Designing a nanobody against a Leviviricetes coat protein

The nanobody covers a patch of the Leviviricetes coat protein made of strands, a glycine-rich turn between two of them, and an acidic residue on a helix. All structures and outcomes here are computed predictions of that interface, and none is measured.

Target sequence: MSITSPISVVIGGTTWLLNKINNDAYGSEYFGSGADSEVTMKIRHTREKALADGTSYDRHNVEIRETVYPTDTSPQLERHCYVVLRNKRNDDKTAVVDTWEGLVDFLTDAHLADLAAWVN

Starting nanobody: QVQLQESGGGLVQAGGSLRLSCAAAGRSLRQYDMGWFRQAPGKEREFVGTMLARDGSTYYADSVKGRFIISRDNAKNTVYLQMNSLKPEDTAVYYCAAITNISGTDEKLYYWGQGTQVTVSS

Predicted structure:
């Protein structure tokens, strides 16, 4: 099973339909454009080098980037967010996902606004 | 994807006030434009007002301008329609909608609530 294309995300009153534009065995890239900006989402899985004791971690990167096109009066700008999720190979996937969901649940609208305002 | 539930409808005398609520469980409404619509018996659904996600700007149909006020409480994930100076012609089923523009098109995507009845007696 794969993530269904297009990916749908809502940003500032717009549903972005992100069509798959690239993929390989370890990841994919999605893209959508509008009148004033474009959005990309990249998903990548990496197996990290094993440690000296044989322990190995898997890495899952999900990245979203909005690129706002330049105007006569404003330069191009980017809004960028990414998450790196990491798990020991062969760990209990339910327990691993519970840990990741804890952080995701913490990132409420209010906390995201706090982060943007340099609140800690 | 988005499931909306309106509440607060009922029977009210002409000249009275009523506040409708529109809430979603689980999914944040903050990034959606929110709209209120109404449908009287035998008529097509008509626009009442909208609040844009980007900047909170509001726009109203001429028939309700100055009497109805849309507000949003993001902490409660709820949008309100304050209806003042109600008239019998305001009688209708009121619907909220979460609305987005669809990237790369001129189309909009609507998620509708189930509606709440408002009846204004003379």
């Amino acid at each position: 099973m794969s993530i269904t294309s297009p990916i749908s995300v809502v940003i500032g009153g717009t549903t972005w339909l992100l069509n798959k534009i690239n993929n390989d065995a370890y990841g994919s890239e999605y893209f959508g454009s509008g009148a004033d900006s474009e959005v990309t989402m990249k998903i990548r899985h990496t197996r990290e080098k094993a440690l000296a004791d044989g322990t190995s971690y898997d890495r899952h990167n999900v990245e979203i980037r909005e690129t706002v096109y330049p105007t006569d009066t404003s330069p191009q700008l980017e809004r960028h967010c990414y998450v790196v999720l990491r798990n020991k190979r062969n760990d209990d996937k339910t327990a691993v996902v519970d840990t990741w969901e804890g952080l995701v649940d913490f990132l409420t609208d209010a906390h995201l606004a706090d982060l943007a305002a340099w609140v800690n | 994807q988005v499931q909306l539930q309106e509440s607060g409808g009922g029977l009210v005398q002409a000249g009275g006030s009523l506040r409708l609520s529109c809430a979603a469980a689980g999914r944040s409404l903050r990034q959606y434009d929110m709209g209120w619509f109404r449908q009287a018996p035998g008529k097509e659904r008509e626009f009442v007002g909208t609040m844009l996600a980007r900047d909170g700007s509001t726009y109203y149909a001429d028939s309700v301008k100055g009497r109805f006020i849309i507000s949003r409480d993001n902490a409660k994930n709820t949008v309100y329609l304050q209806m003042n100076s109600l008239k019998p012609e305001d009688t209708a089923v009121y619907y909220c909608a979460a609305i987005t523009n669809i990237s790369g098109t001129d189309e909009k995507l609507y998620y509708w609530g189930q509606g709440t009845q408002v009846t204004v007696s003379s």

Residues are numbered sequentially along each chain, not by an antibody scheme. Every substitution is in the nanobody, whose binding loops are CDR1, CDR2 and CDR3. Each variant is made from and compared with the template, the best design so far.

1. Problem: What happens with R30Y in CDR1 and G104Q in CDR3? Solution: The modelled interface deteriorates sharply. In the template, R30 forms a salt bridge with target D109, and G104 makes a backbone hydrogen bond with target S33. The variant has no reliable pose, so either the lost charge or the added bulk could be responsible.

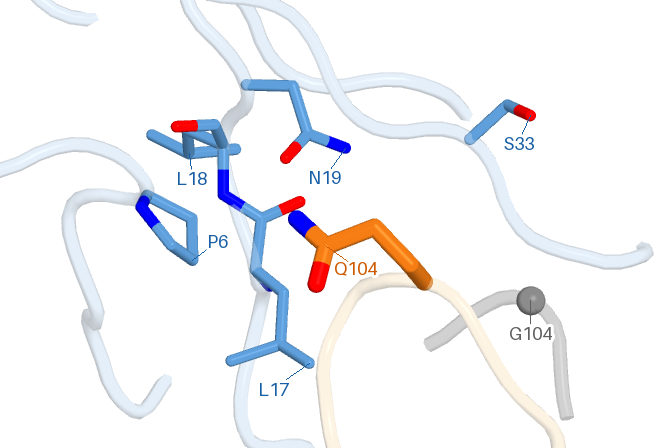
G104Q laid onto the template's pose near target L17, N19 and S33, with the old side chain gray, the new one orange and target residues blue. Throughout, dashed lines are the polar contacts of just the one model drawn; the text counts only contacts that most of the models share.

2. Problem: How does R30I fare alongside L109M in CDR3? Solution: This variant is expected to be a much weaker binder. Isoleucine cannot form a salt bridge with target D109, while methionine replaces a leucine resting against target T15. The prediction leaves the pose uncertain, and the two effects cannot be separated.

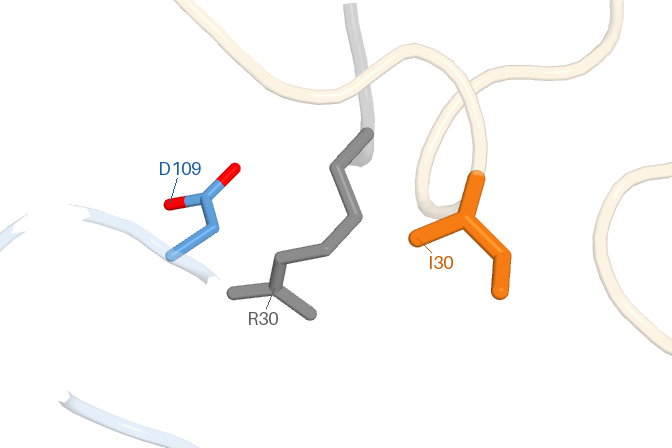
R30I beside target D109.

3. Problem: What does T100V do in CDR3? Solution: It is expected to hurt badly. T100 nestles against target V10, G13, T14 and T15, and hydrogen-bonds to T15. Valine has nearly the same shape but no hydroxyl, which suggests that the hydrogen bond matters, although no dependable pose confirms this.

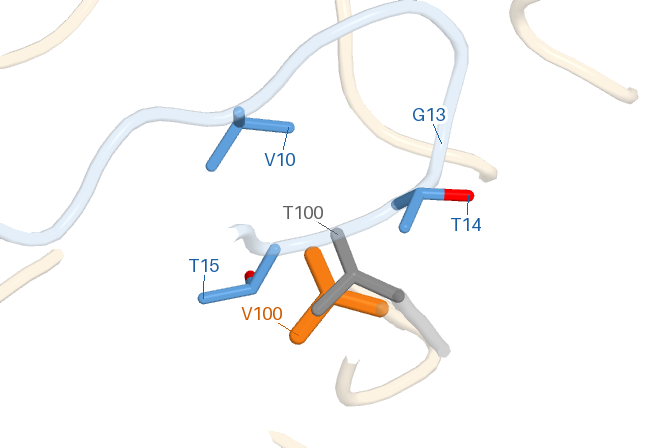
T100V with target V10, G13, T14 and T15.

4. Problem: What follows from pairing R54N in CDR2 with N101Q in CDR3? Solution: The modelled interaction gets weaker. R54 only grazes target G12, and N101 bonds to target G13 and T15 through its backbone, which glutamine could also do. The variant cannot be placed with confidence, and these contacts offer no clear explanation.

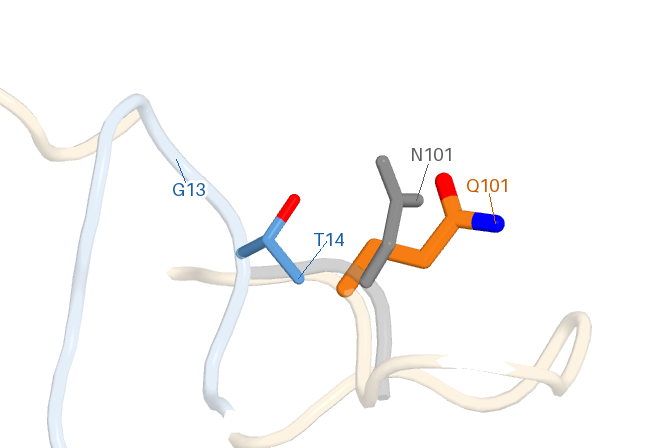
N101Q near target G13 and T14.

5. Problem: How does the template respond to I102T in CDR3? Solution: The modelled interface deteriorates. I102 makes a hydrophobic contact with target L17. A smaller, more polar threonine probably covers that leucine less well, though the variant's pose is unresolved.

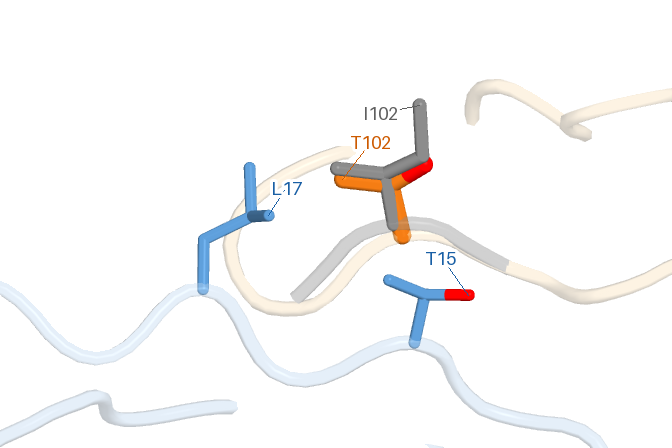
I102T with target T15 and L17.

6. Problem: What is the effect of S28E in CDR1? Solution: A much weaker binder is expected. S28 hydrogen-bonds to target D109, and glutamate would replace its small hydroxyl with a negative charge facing another. Repulsion is a reasonable inference, but there is no trustworthy pose to check it against.

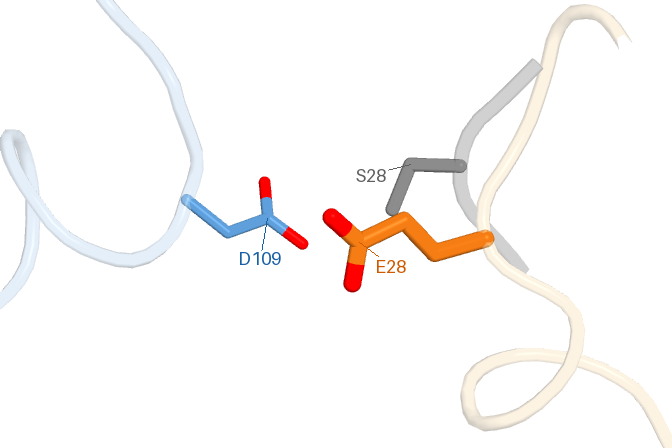
S28E beside target D109.

7. Problem: What about S28A together with R30I? Solution: The modelled interaction gets far weaker. Neither new side chain can supply a hydrogen bond or salt bridge to target D109, and no convincing pose emerges. R30 has not been changed alone, but every variant that replaces it fares poorly.

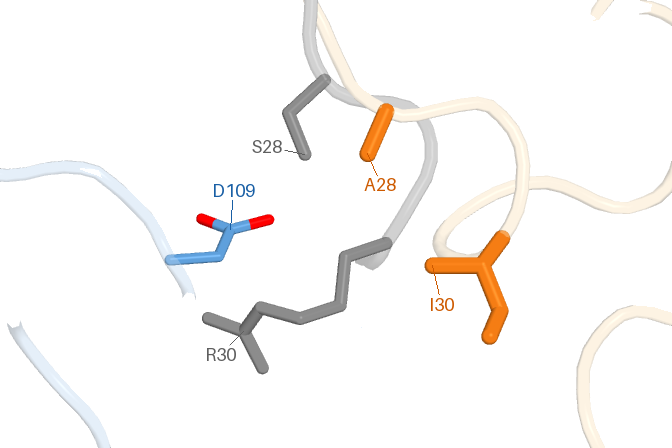
S28A and R30I with target D109.

8. Problem: What does N101I do? Solution: The modelled interface is essentially unchanged, and the template stays. Isoleucine keeps the backbone hydrogen bonds that asparagine makes with target G13 and T15. Such different side chains performing alike suggests that this position works mainly through its main chain.

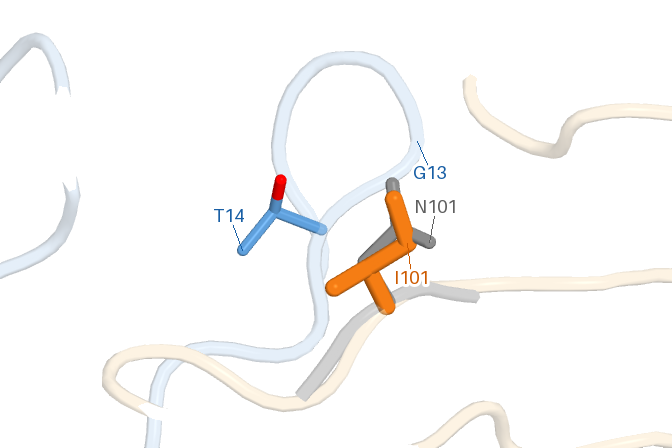
N101I near target G13 and T14.

9. Problem: How does D33H in CDR1 combine with N101Q? Solution: The modelled interface improves, and this variant becomes the template. Where binder D33 scarcely reaches target G13, histidine packs against it, and binder R54 now settles against target G12. Q101 keeps the backbone bonds to target G13 and T15. A flat ring may suit the exposed backbone of a glycine turn, but neither substitution is tested alone, so the gain belongs to the pair.

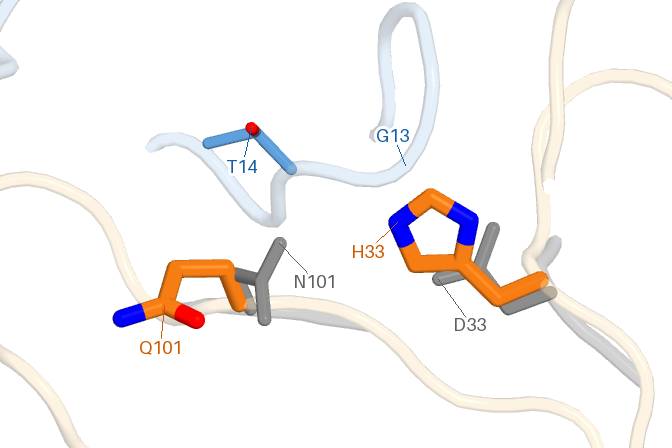
D33H and N101Q with target G13 and T14.

10. Problem: What comes of S103A in CDR3? Solution: It is expected to help, and it is carried forward in the template. Alanine keeps the backbone bond to target T15 and the packing against target W16. It gives up serine's side-chain hydrogen bonds to the backbone of target T15 and L17, and binder G104 loses its bond to target S33. These losses do not explain the gain, though a nonpolar methyl group may sit more comfortably beside tryptophan.

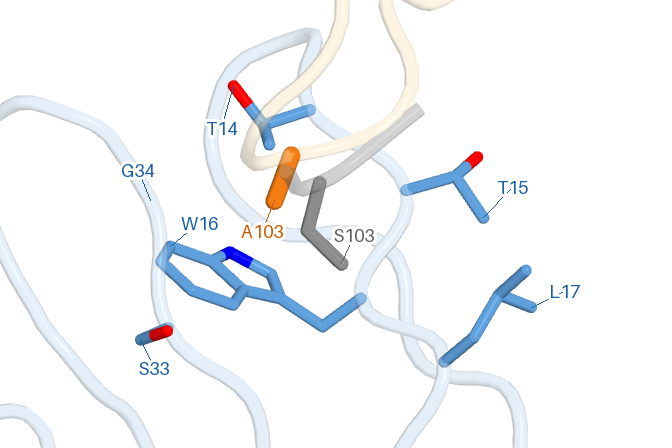
S103A with target T15, W16, L17 and S33.

11. Problem: How does T100A compare with the template? Solution: The modelled interaction gets much weaker. Alanine touches target T14 and T15, but loses threonine's packing against target V10 and G13 and its hydrogen bond to T15. Both valine and alanine lack the hydroxyl, which strengthens the inference that it matters here.

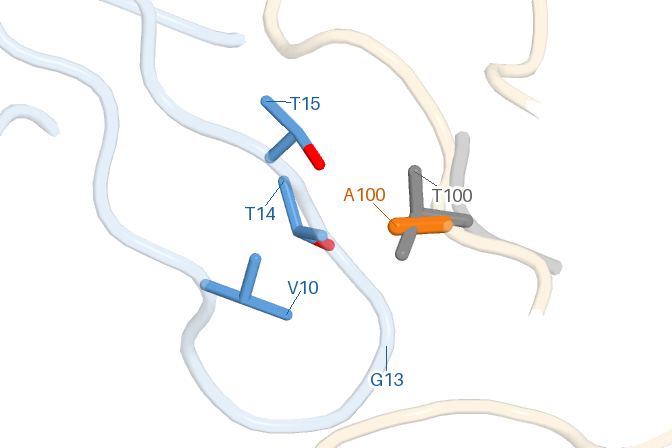
T100A with target V10, G13, T14 and T15.

12. Problem: What results from Y32F in CDR1 plus L109P in CDR3? Solution: The pair is expected to hurt severely. Binder Y32 leans on target V10, and binder L109 on target T15. Phenylalanine keeps the ring but drops the hydroxyl, while proline constrains the backbone and could reshape the loop. With the pose in doubt, neither can be singled out.

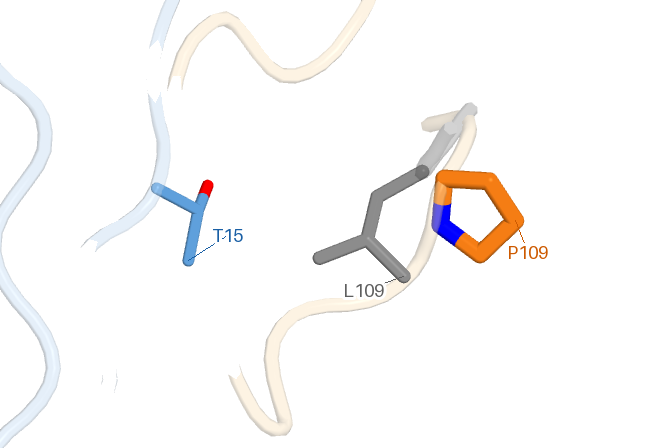
L109P laid onto the template's pose beside target T15.

13. Problem: What do A53K and R54P do in CDR2? Solution: The variant is expected to be a weaker binder. Lysine packs against target G12, as alanine does. Proline only brushes G12 and removes the positive charge that R54 holds close to target R79, which might seem helpful. The contacts leave the decline unexplained; proline's rigidity or lysine's new charge may contribute.

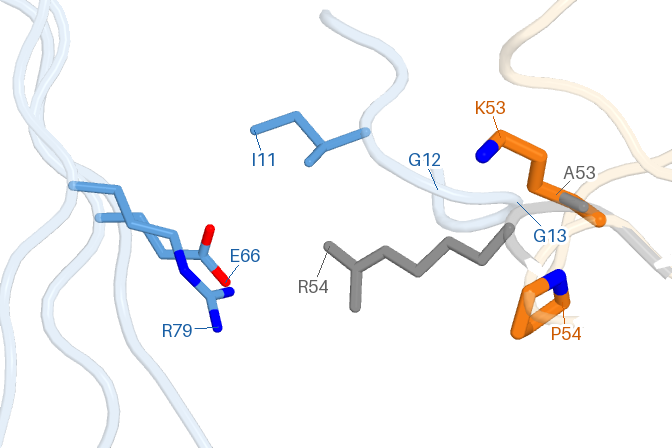
A53K and R54P with target G12, E66 and R79.

14. Problem: What is the outcome of Q31F in CDR1? Solution: The modelled interface deteriorates. Phenylalanine keeps the backbone bond to target G13 but loses glutamine's side-chain hydrogen bond to the backbone of target G12. It packs against target V10, while binder T100 loses contact with that valine. The ring seems to trade away a polar bond for surface that is already covered.

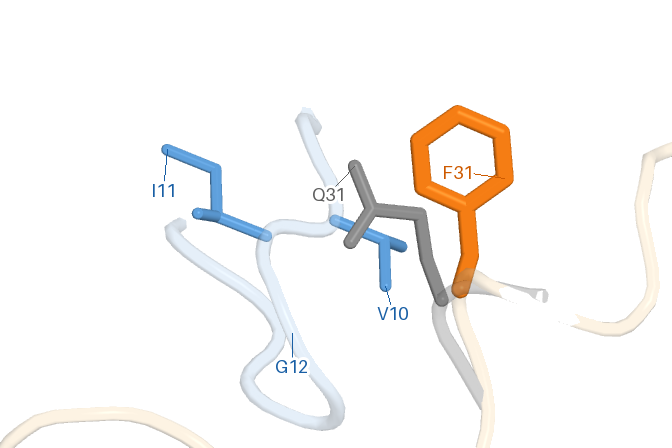
Q31F with target V10, I11 and G12.

15. Problem: How does G104F fare? Solution: The modelled interaction gets far weaker. Glycine lies at the very edge of contact with target S33 and G34, whereas phenylalanine presses against both and against target G32. More contact is not better here. Perhaps the loop needs glycine's small size or flexibility, which would also fit the variant containing G104Q.

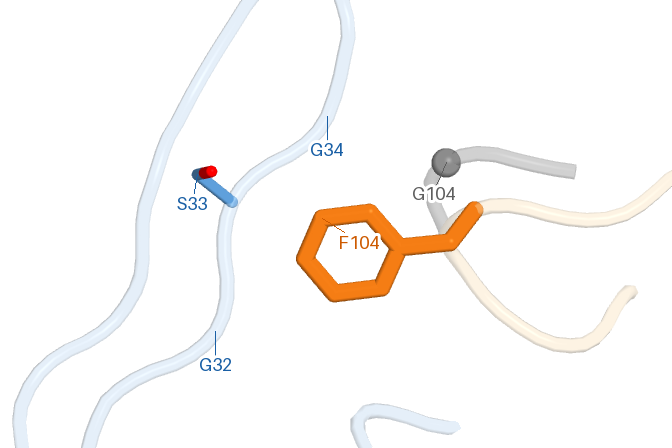
G104F with target G32, S33 and G34.

The best design is variant 10, which carries D33H, N101Q and S103A. It is expected to be a much stronger binder than the starting nanobody, although its interface is predicted with only moderate confidence.

Final nanobody: QVQLQESGGGLVQAGGSLRLSCAAAGRSLRQYHMGWFRQAPGKEREFVGTMLARDGSTYYADSVKGRFIISRDNAKNTVYLQMNSLKPEDTAVYYCAAITQIAGTDEKLYYWGQGTQVTVSS

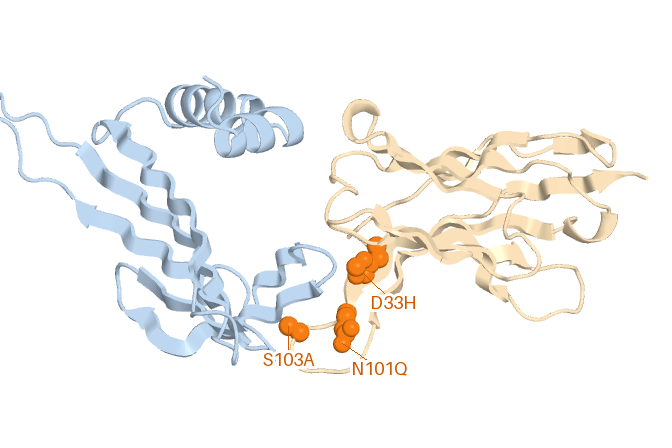
The whole final complex, with the target pale blue, the nanobody pale orange and the side chains that differ from the start as orange spheres.

For this target, the predictions favor a CDR3 that pairs backbone to backbone with target G13 and T15 through binder positions 101 and 103. Position 101 tolerates different side chains, while 103 does better with alanine than serine beside target W16. Around them, the predictions favor threonine at binder 100 to hydrogen-bond with target T15, a hydrophobic residue at 102 against target L17, and glycine at 104.

In CDR1, they favor a small hydrogen-bond donor at 28 and a positive charge at 30, both facing target D109. The target's glycine turn suits glutamine at binder 31 and, at least alongside Q101, histidine at binder 33. Binder Y32, A53, R54 and L109 are best retained, though they are tested only in pairs. The changes to avoid are a negative charge beside target D109, loss of the hydroxyl at binder 100 and large rings at binder 31 or 104, with caution also about proline at binder 54 or 109.